Fitting a helical minibinder to a DUF6088 family protein

The chemical problem at this site was that greasy and charged groups lay side by side. The target, a DUF6088 family protein from Desulfovibrio, presented leucine, valine, proline and phenylalanine among arginines and glutamates, so a binder had to cover hydrophobic surface without leaving polar groups short of partners. All structures and effects on binding described here were computed, and none was measured.

Target sequence: MKLIFRIRRSIARRKGSVVLTRDFSGFGSKAAVAKALRELVGSNVLCRLGYGVYGKLRFVGHLGRYALQRPFEGMAEEALRRLGVSCGPGRAQRAYLEGKTNQVPMTVAFEVGTRIRRKLGLGELKVSYERNRSHGTRHDRGLQP

Starting binder, 65 residues: SREELRAAIEFLAEAARDPRQRRFAEDAWTLLAMSDDPDPSPSDRRFFRRFLEVYRPRLRERRRR

A model of the two together, with the target as the first chain:
């Protein structure tokens, strides 16, 4: 059975909406797996969220097109968890949820507990990271509000 | 209803002017497609809440007939 078919079947059987290149390390060489994943992006099985990070797509019959399996913010949160990053809603989202503004946030931003350098996004949209001031690794003695 | 939600999403998609607005509309289609999901994530719930707040006034305008 061709490598790409084995990978596609595995993706369909996995719960969750995000897969990583490393999830398939046992299927073949790193280069072969990467090539297969790029082909699956080209055929609308996956979308690329970042280096070695992919989101699952589904065909939505009544729309006649492919869409993410969950809203992008939820898919991005799942990706961060798969990368070992704890996260919560960012400042704009928190302000809206707490009723401190009536402006609906359209930005995908997360408060993160650890430093992350991974670039995640979809097309022109980028995921923003905000440090948790109460959990940062820096001492806050010099940063009085 | 599902028909009211579909009409609302079509309106948002037609009104979208930048990548963030287009993504918001696309995510609303995704949400409609996953409406039978029994266990949405916290982020999915936050998106749904935002969608309803953006859309609530337009739902009232279209609810008649």
């Amino acid at each position: 059975m061709k490598l790409i078919f084995r990978i596609r079947r595995s993706i369909a059987r996995r719960k969750g909406s995000v897969v990583l290149t490393r999830d398939f390390s046992g299927f073949g060489s790193k280069a072969a797996v990467a090539k297969a994943l790029r082909e699956l992006v080209g055929s609308n099985v996956l979308c690329r969220l970042g280096y070695g990070v992919y989101g699952k797509l589904r065909f939505v019959g009544h729309l006649g097109r492919y869409a993410l399996q969950r809203p992008f913010e939820g898919m991005a949160e799942e990706a961060l968890r798969r990368l070992g990053v704890s996260c919560g809603p960012g400042r704009a989202q928190r302000a809206y949820l707490e009723g401190k503004t009536n402006q609906v946030p359209m930005t995908v931003a997360f408060e993160v507990g650890t430093r992350i350098r991974r670039k995640l996004g979809l097309g022109e949209l980028k995921v923003s990271y905000e440090r948790n001031r109460s959990h940062g690794t820096r001492h806050d003695r010099g940063l009085q509000p | 209803s599902r028909e009211e939600l579909r009409a609302a999403i079509e309106f948002l998609a037609e009104a979208a002017r930048d990548p963030r607005q287009r993504r918001f509309a696309e995510d609303a289609w995704t949400l409609l497609a996953m409406s039978d999901d029994p266990d949405p994530s916290p982020s999915d719930r936050r998106f749904f809440r935002r969608f309803l707040e953006v859309y609530r006034p337009r739902l009232r305008e279209r609810r008649r007939r």

The binder met the target mainly through its second and third helices. Each mutant was made from the best binder available at that point, called the parent sequence. Residues belong to the binder unless identified as the target's.

1. Ser41→Tyr changed a loop residue that only grazed target Arg70. Predicted binding was greatly weakened relative to the parent sequence. No reliable bound arrangement emerged, possibly because an aromatic ring was too large for this spot.

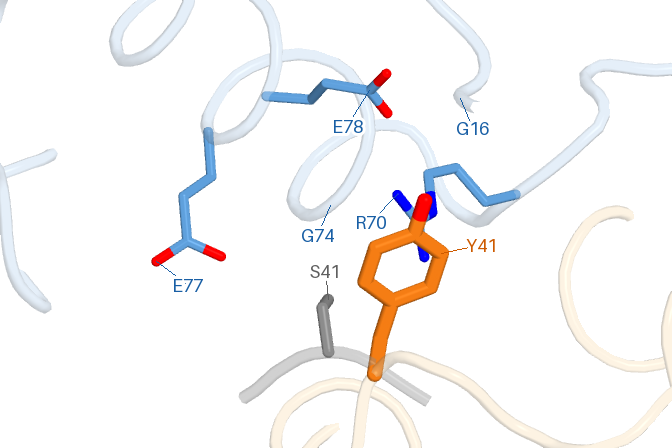
Ser41→Tyr laid onto the parent's pose near target Arg70, Gly74 and Glu77, with the old side chain gray, the new one orange and target residues blue. These views use one predicted model apiece and draw its polar contacts as dashes; a bond that most other predictions lack is treated as absent in the text.

2. Glu53→Arg reversed the charge of a helix 3 residue resting on target Tyr96. The modelled affinity came out about even with that of the parent sequence, which was retained. The arginine lay against target Val104 instead, while binder Arg20 lost touch with target Leu125, suggesting a reshuffle without net gain.

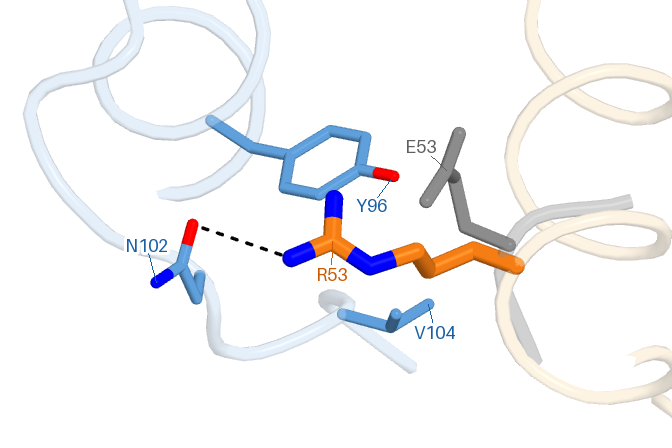
Glu53→Arg with target Tyr96, Asn102 and Val104.

3. Ala33→Ile enlarged a helix 2 residue that touched target Val60 and hydrogen-bonded through its backbone to target Arg58. Versus the parent sequence, this mutant was expected to be the weaker binder. Its placement was uncertain, and a branched side chain may have crowded a close backbone approach.

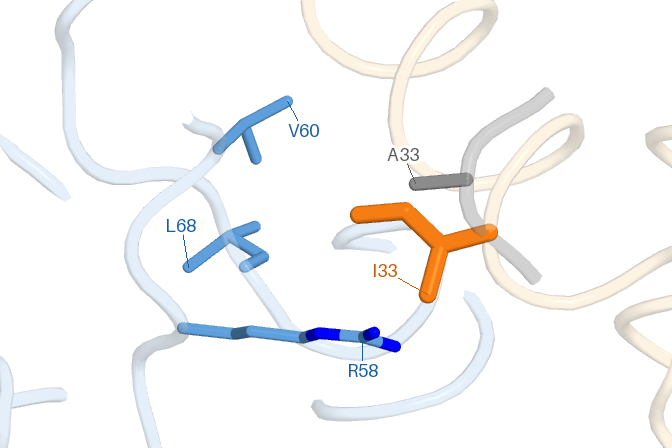
Ala33→Ile with target Arg58, Val60 and Leu68.

4. Arg23→Pro replaced a helix 2 side chain lying across target Phe72, Leu122 and Leu125. Computed binding fell far below that of the parent sequence, and the complex was poorly defined. Proline lacks both arginine's reach and the backbone NH that a helix uses, so lost packing and a distorted helix were both plausible causes.

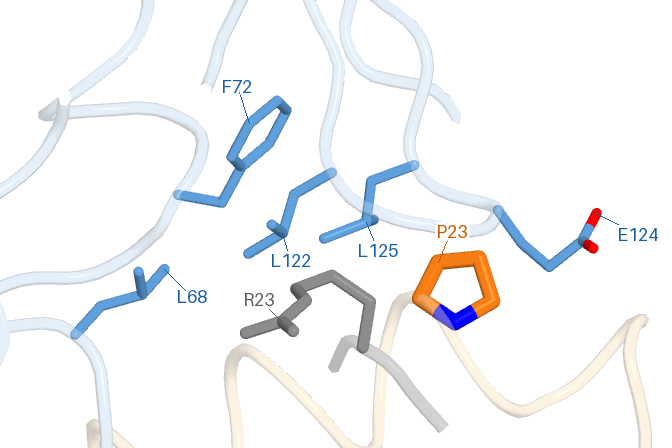
Arg23→Pro with target Phe72, Leu122, Glu124 and Leu125.

5. Asp44→Ser removed a helix 3 carboxylate that formed a salt bridge with target Arg70. Set against the parent sequence, the predicted affinity came out far behind. The binder could not be placed with confidence. A neutral hydroxyl cannot reproduce an ion pair, which suggested that this bridge helped anchor the helix.

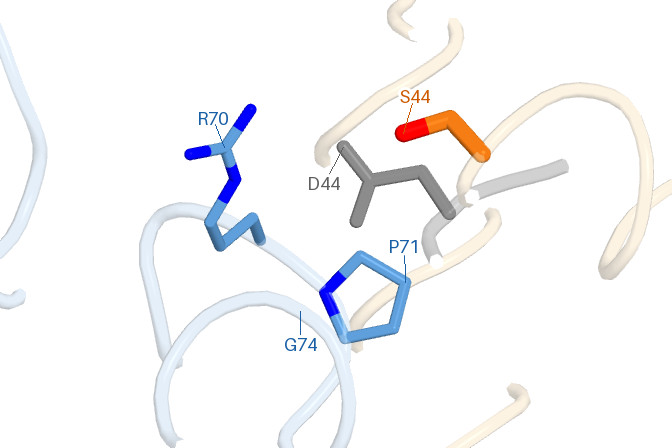
Asp44→Ser laid onto the parent's pose, with target Arg70, Pro71 and Gly74.

6. Arg20→Asn and Ser43→Ala were made together. Arg20, in helix 2, had leaned on target Met106 and Leu125, and Ser43, in helix 3, had hydrogen-bonded to target Glu77. The double mutant was predicted to be the stronger binder and became the parent sequence. Asn20 kept the arginine's partners and added target Thr107, while Ala43 gave up the hydrogen bond and merely brushed target Gly74. A neater fit at position 20 or alanine's preference for helices could have helped, but neither replacement was tested alone.

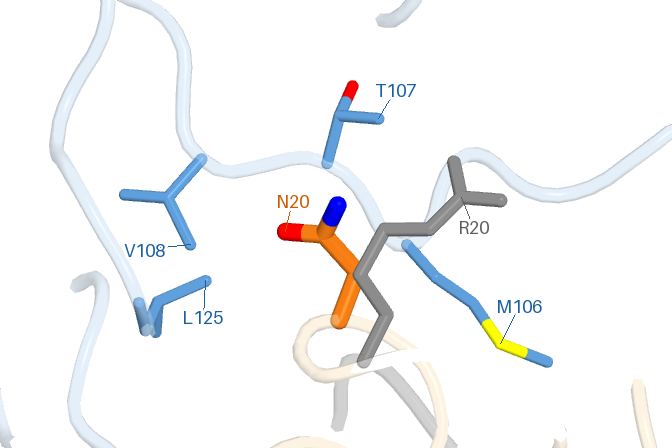
Arg20→Asn with target Met106, Thr107, Val108 and Leu125.

7. Asp27→Gln lengthened and neutralized a helix 2 residue that sat against target Pro71 and Phe72 and hydrogen-bonded to the latter's backbone. Modelled binding was weakened relative to the parent sequence. Glutamine still touched target Phe72, but left target Pro71 and bonded to the backbone of target Glu73. Binder Arg23 also came off target Phe72. The longer side chain apparently disturbed the local fit, and new contacts elsewhere, such as binder Thr30 with target Leu68, did not compensate.

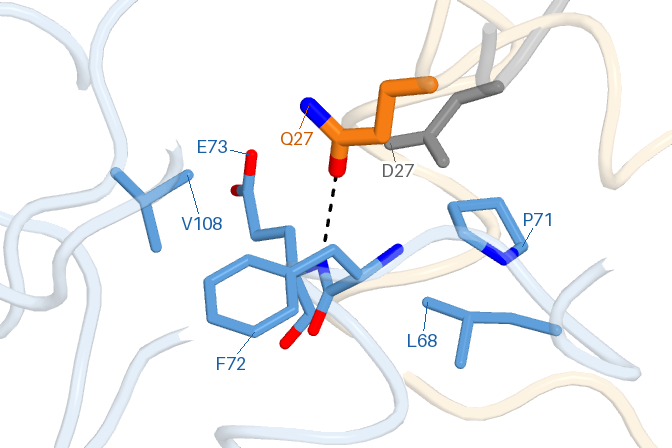
Asp27→Gln with target Pro71, Phe72 and Glu73.

8. Arg50→Phe replaced a helix 3 residue that paired with target Glu73 and touched target Val104. The computed affinity came out roughly level, so the parent sequence stayed. The ring settled among target Gln93, Tyr96, Leu97, Val104 and Pro105, and binder Arg46 reached target Leu97. Broader packing seemed to repay the lost salt bridge.

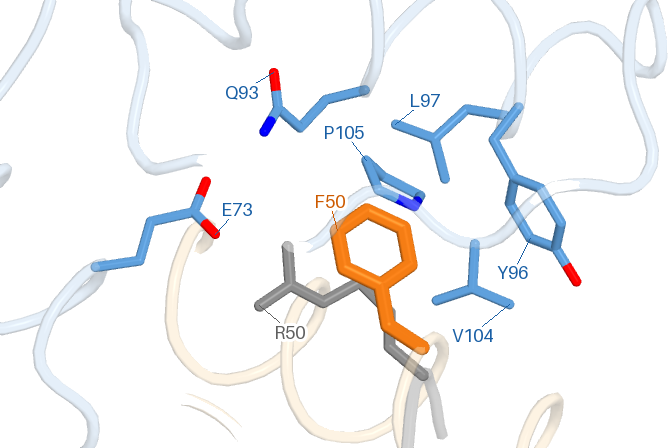
Arg50→Phe with target Glu73, Gln93, Tyr96, Leu97, Val104 and Pro105.

9. Arg23→Lys and Glu26→Leu changed helix 2 where Arg23 lay on target Phe72 and Leu125 and Glu26 formed a salt bridge with target Arg65. Versus the parent sequence, this mutant was expected to be much the weaker binder. It had no dependable binding geometry. Leucine could not keep the ion pair and lysine lacked arginine's flat guanidinium group, so either or both may have been responsible.

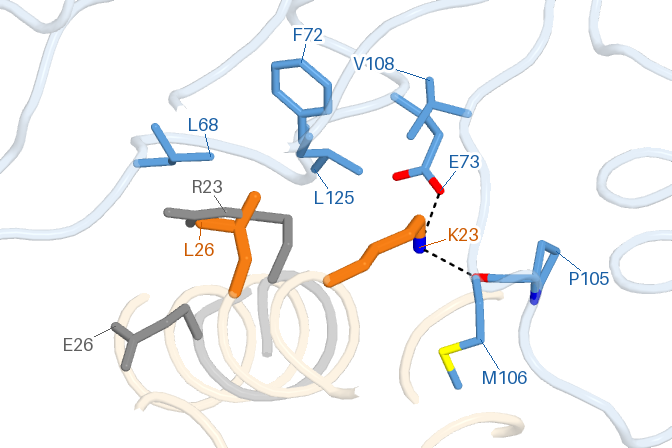
Arg23→Lys and Glu26→Leu with target Leu68, Phe72, Met106 and Leu125.

10. Arg50→Trp put the largest aromatic side chain where arginine met target Glu73 and Val104. Predicted binding dropped relative to the parent sequence, with no trustworthy placement. Since phenylalanine had been tolerated, the size or shape of the indole was a likelier cause than loss of the charge alone.

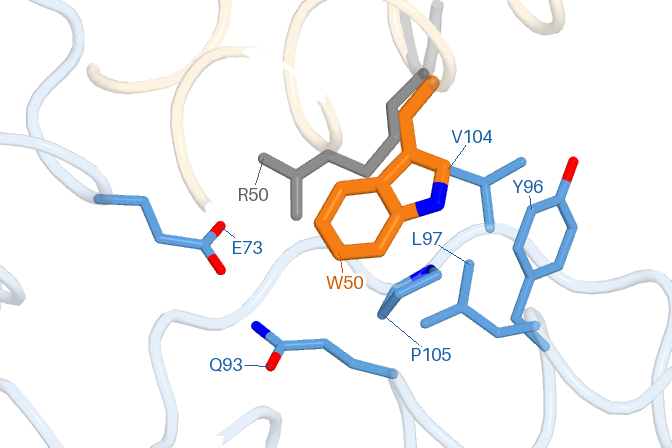
Arg50→Trp with target Glu73, Tyr96, Val104 and Pro105.

11. Thr30→Val exchanged a hydroxyl for a methyl on a helix 2 residue resting against target Arg70. The modelled affinity came out ahead, and this mutant became the parent sequence. Valine contacted target Leu68 and Pro71 as well as Arg70. The two side chains have nearly the same shape, so the gain probably reflected a better match to the hydrocarbon parts of these target residues.

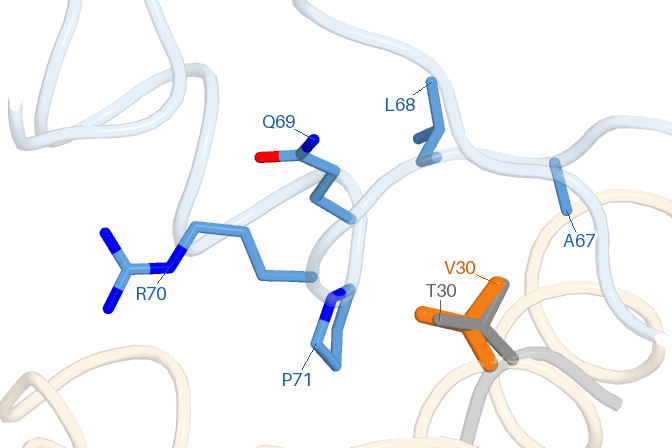
Thr30→Val with target Leu68, Arg70 and Pro71.

12. Ala13→Arg added a charge to helix 1, at a position with no persistent target contact. This mutant was predicted to be a weaker binder than the parent sequence. The new arginine came close to target Arg65, making repulsion between like charges the likely explanation.

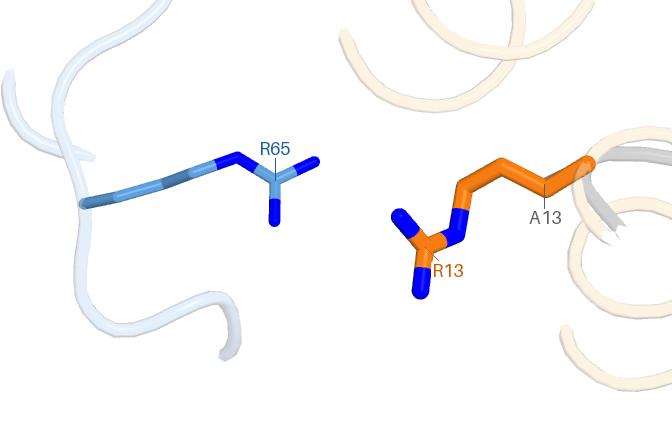
Ala13→Arg with target Arg65.

13. Asp27→Gln was tried again, now alongside Val30, with the aspartate still against target Pro71 and bonded to the backbone of target Phe72. Computed binding was greatly weakened relative to the parent sequence. This time no convincing complex formed, consistent with a need for a short hydrogen-bond acceptor here.

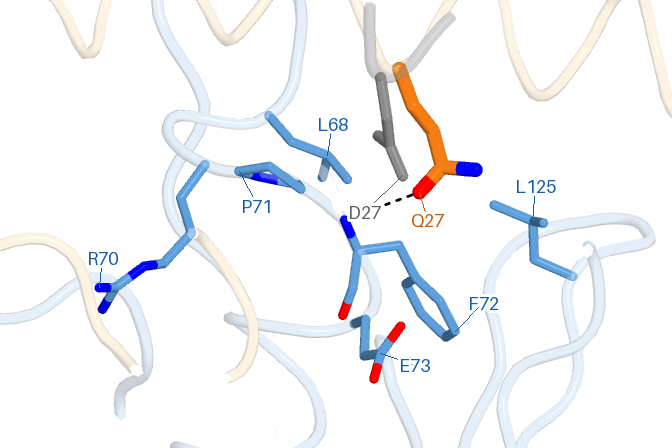
Asp27→Gln with target Arg70, Pro71, Phe72 and Glu73.

14. Arg50→Ile removed an arginine that, in this parent, paired with target Glu73, lay along target Gln93, Val104 and Pro105, and hydrogen-bonded to that proline's backbone. The predicted affinity came out about even, and the parent sequence was kept. Isoleucine nestled against target Gln93, Tyr96, Leu97 and Pro105. Elsewhere, binder Glu26 and Arg46 gained packing, while Val30 and Met34 left target Pro71 and binder Arg22 lost its bridge to target Glu124. As with phenylalanine, gains and losses appeared to cancel.

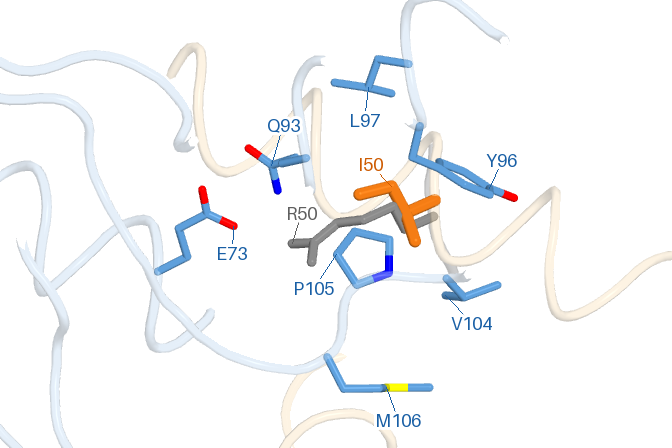
Arg50→Ile with target Glu73, Gln93, Tyr96, Leu97 and Pro105.

15. Ser41→Asp charged the loop residue that lightly touched target Arg70, Gly74 and Glu77. The mutant was expected to bind about as well as the parent sequence and was not carried forward. Aspartate formed a salt bridge with target Arg70 but also approached target Glu77, so repulsion may have offset the attraction. Unlike tyrosine, it was apparently small enough to fit.

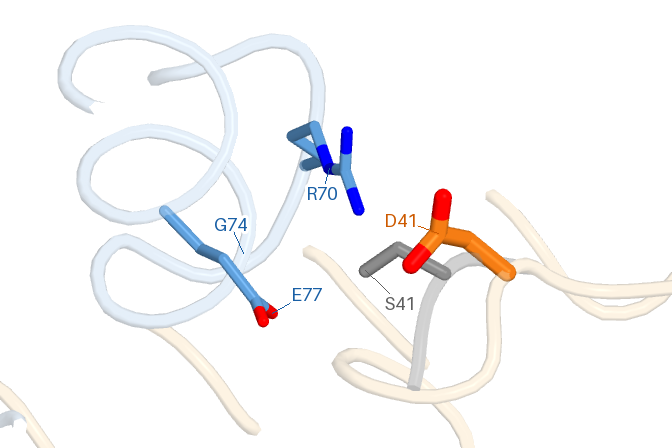
Ser41→Asp with target Arg70, Gly74 and Glu77.

16. Arg2→Lys altered a helix 1 residue that had no lasting contact with the target. Modelled binding was essentially unchanged, and the parent sequence stood. Lysine kept the charge and found no steady partner either, which presumably left the interface as it was.

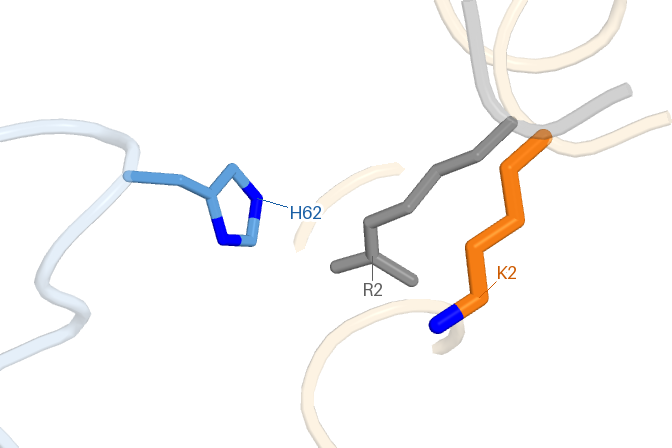
Arg2→Lys with target His62.

17. Pro57→Arg changed a helix 3 residue that also lacked any lasting target contact. The computed affinity came out far ahead, and this mutant became the parent sequence. Arginine hydrogen-bonded to the backbone of target Asn102, and binder Glu53 gained contact with target Val104. Removing a proline may also have steadied the helix, an effect that could not be separated from the new bond.

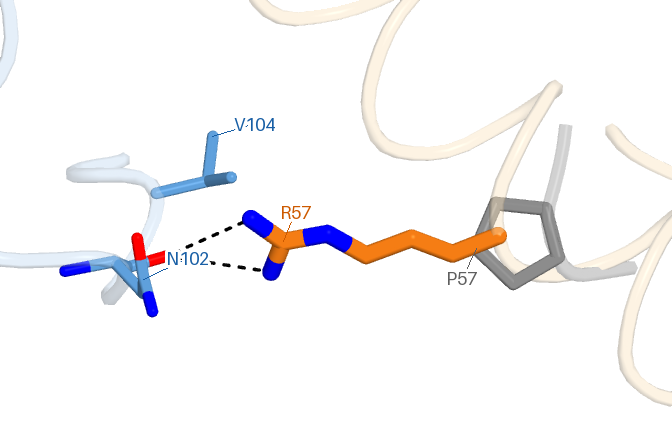
Pro57→Arg with target Asn102 and Val104.

18. Asp27→Gln was made with Arg57 in place, again replacing the aspartate that engaged target Pro71 and Phe72. Versus the parent sequence, this mutant was predicted to be by far the weaker binder. Glutamine kept the hydrogen bond to the backbone of target Phe72 but lost the packing around it. Binder Pro19 parted from target Glu124, and binder Asn20 from target Met106 and Thr107. Although binder Arg23 gained a bridge to target Glu124, the extra length probably displaced the beginning of helix 2.

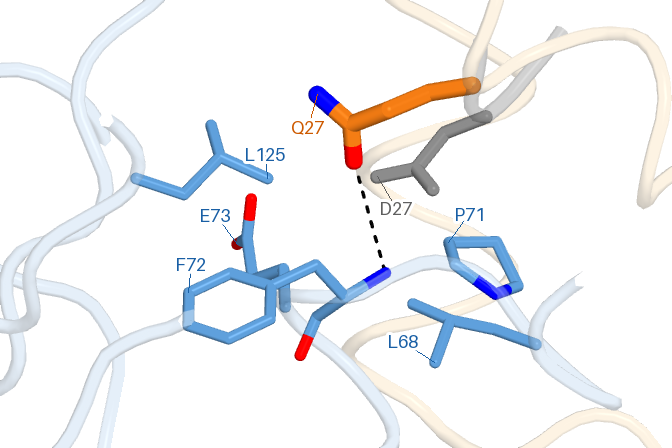
Asp27→Gln with target Leu68, Pro71, Phe72 and Glu73.

The best design overall carried Arg20→Asn, Thr30→Val, Ser43→Ala and Pro57→Arg. It was predicted to bind far better than the starting binder, with a confidently modelled interface.

Final binder: SREELRAAIEFLAEAARDPNQRRFAEDAWVLLAMSDDPDPSPADRRFFRRFLEVYRRRLRERRRR

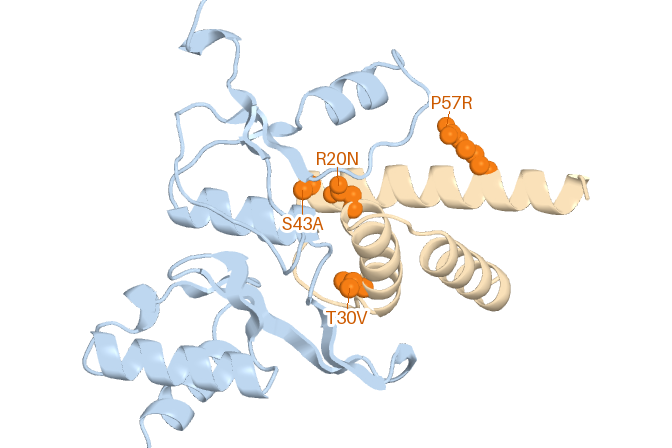
The whole final complex, with the target pale blue, the binder pale orange and side chains that differ from the start as orange spheres.

The predictions favored a binder fitted closely around target Arg70, Pro71 and Phe72. That meant a short aspartate at binder position 27 to meet the target backbone, a carboxylate at 44 to pair with the arginine, and a compact hydrophobic side chain at 30. Along helix 2, they favored a small residue at 33 and keeping Arg23 and Glu26, although Glu26 was never changed alone. Asn20 and Ala43 were supported only as a pair.

On helix 3, the predictions preferred arginine to proline at 57, within reach of the backbone of target Asn102, while position 50 accepted arginine, phenylalanine or isoleucine about equally. They argued against glutamine at 27, proline at 23, isoleucine at 33, large aromatics such as tyrosine at 41 or tryptophan at 50, and a positive charge at 13 beside target Arg65.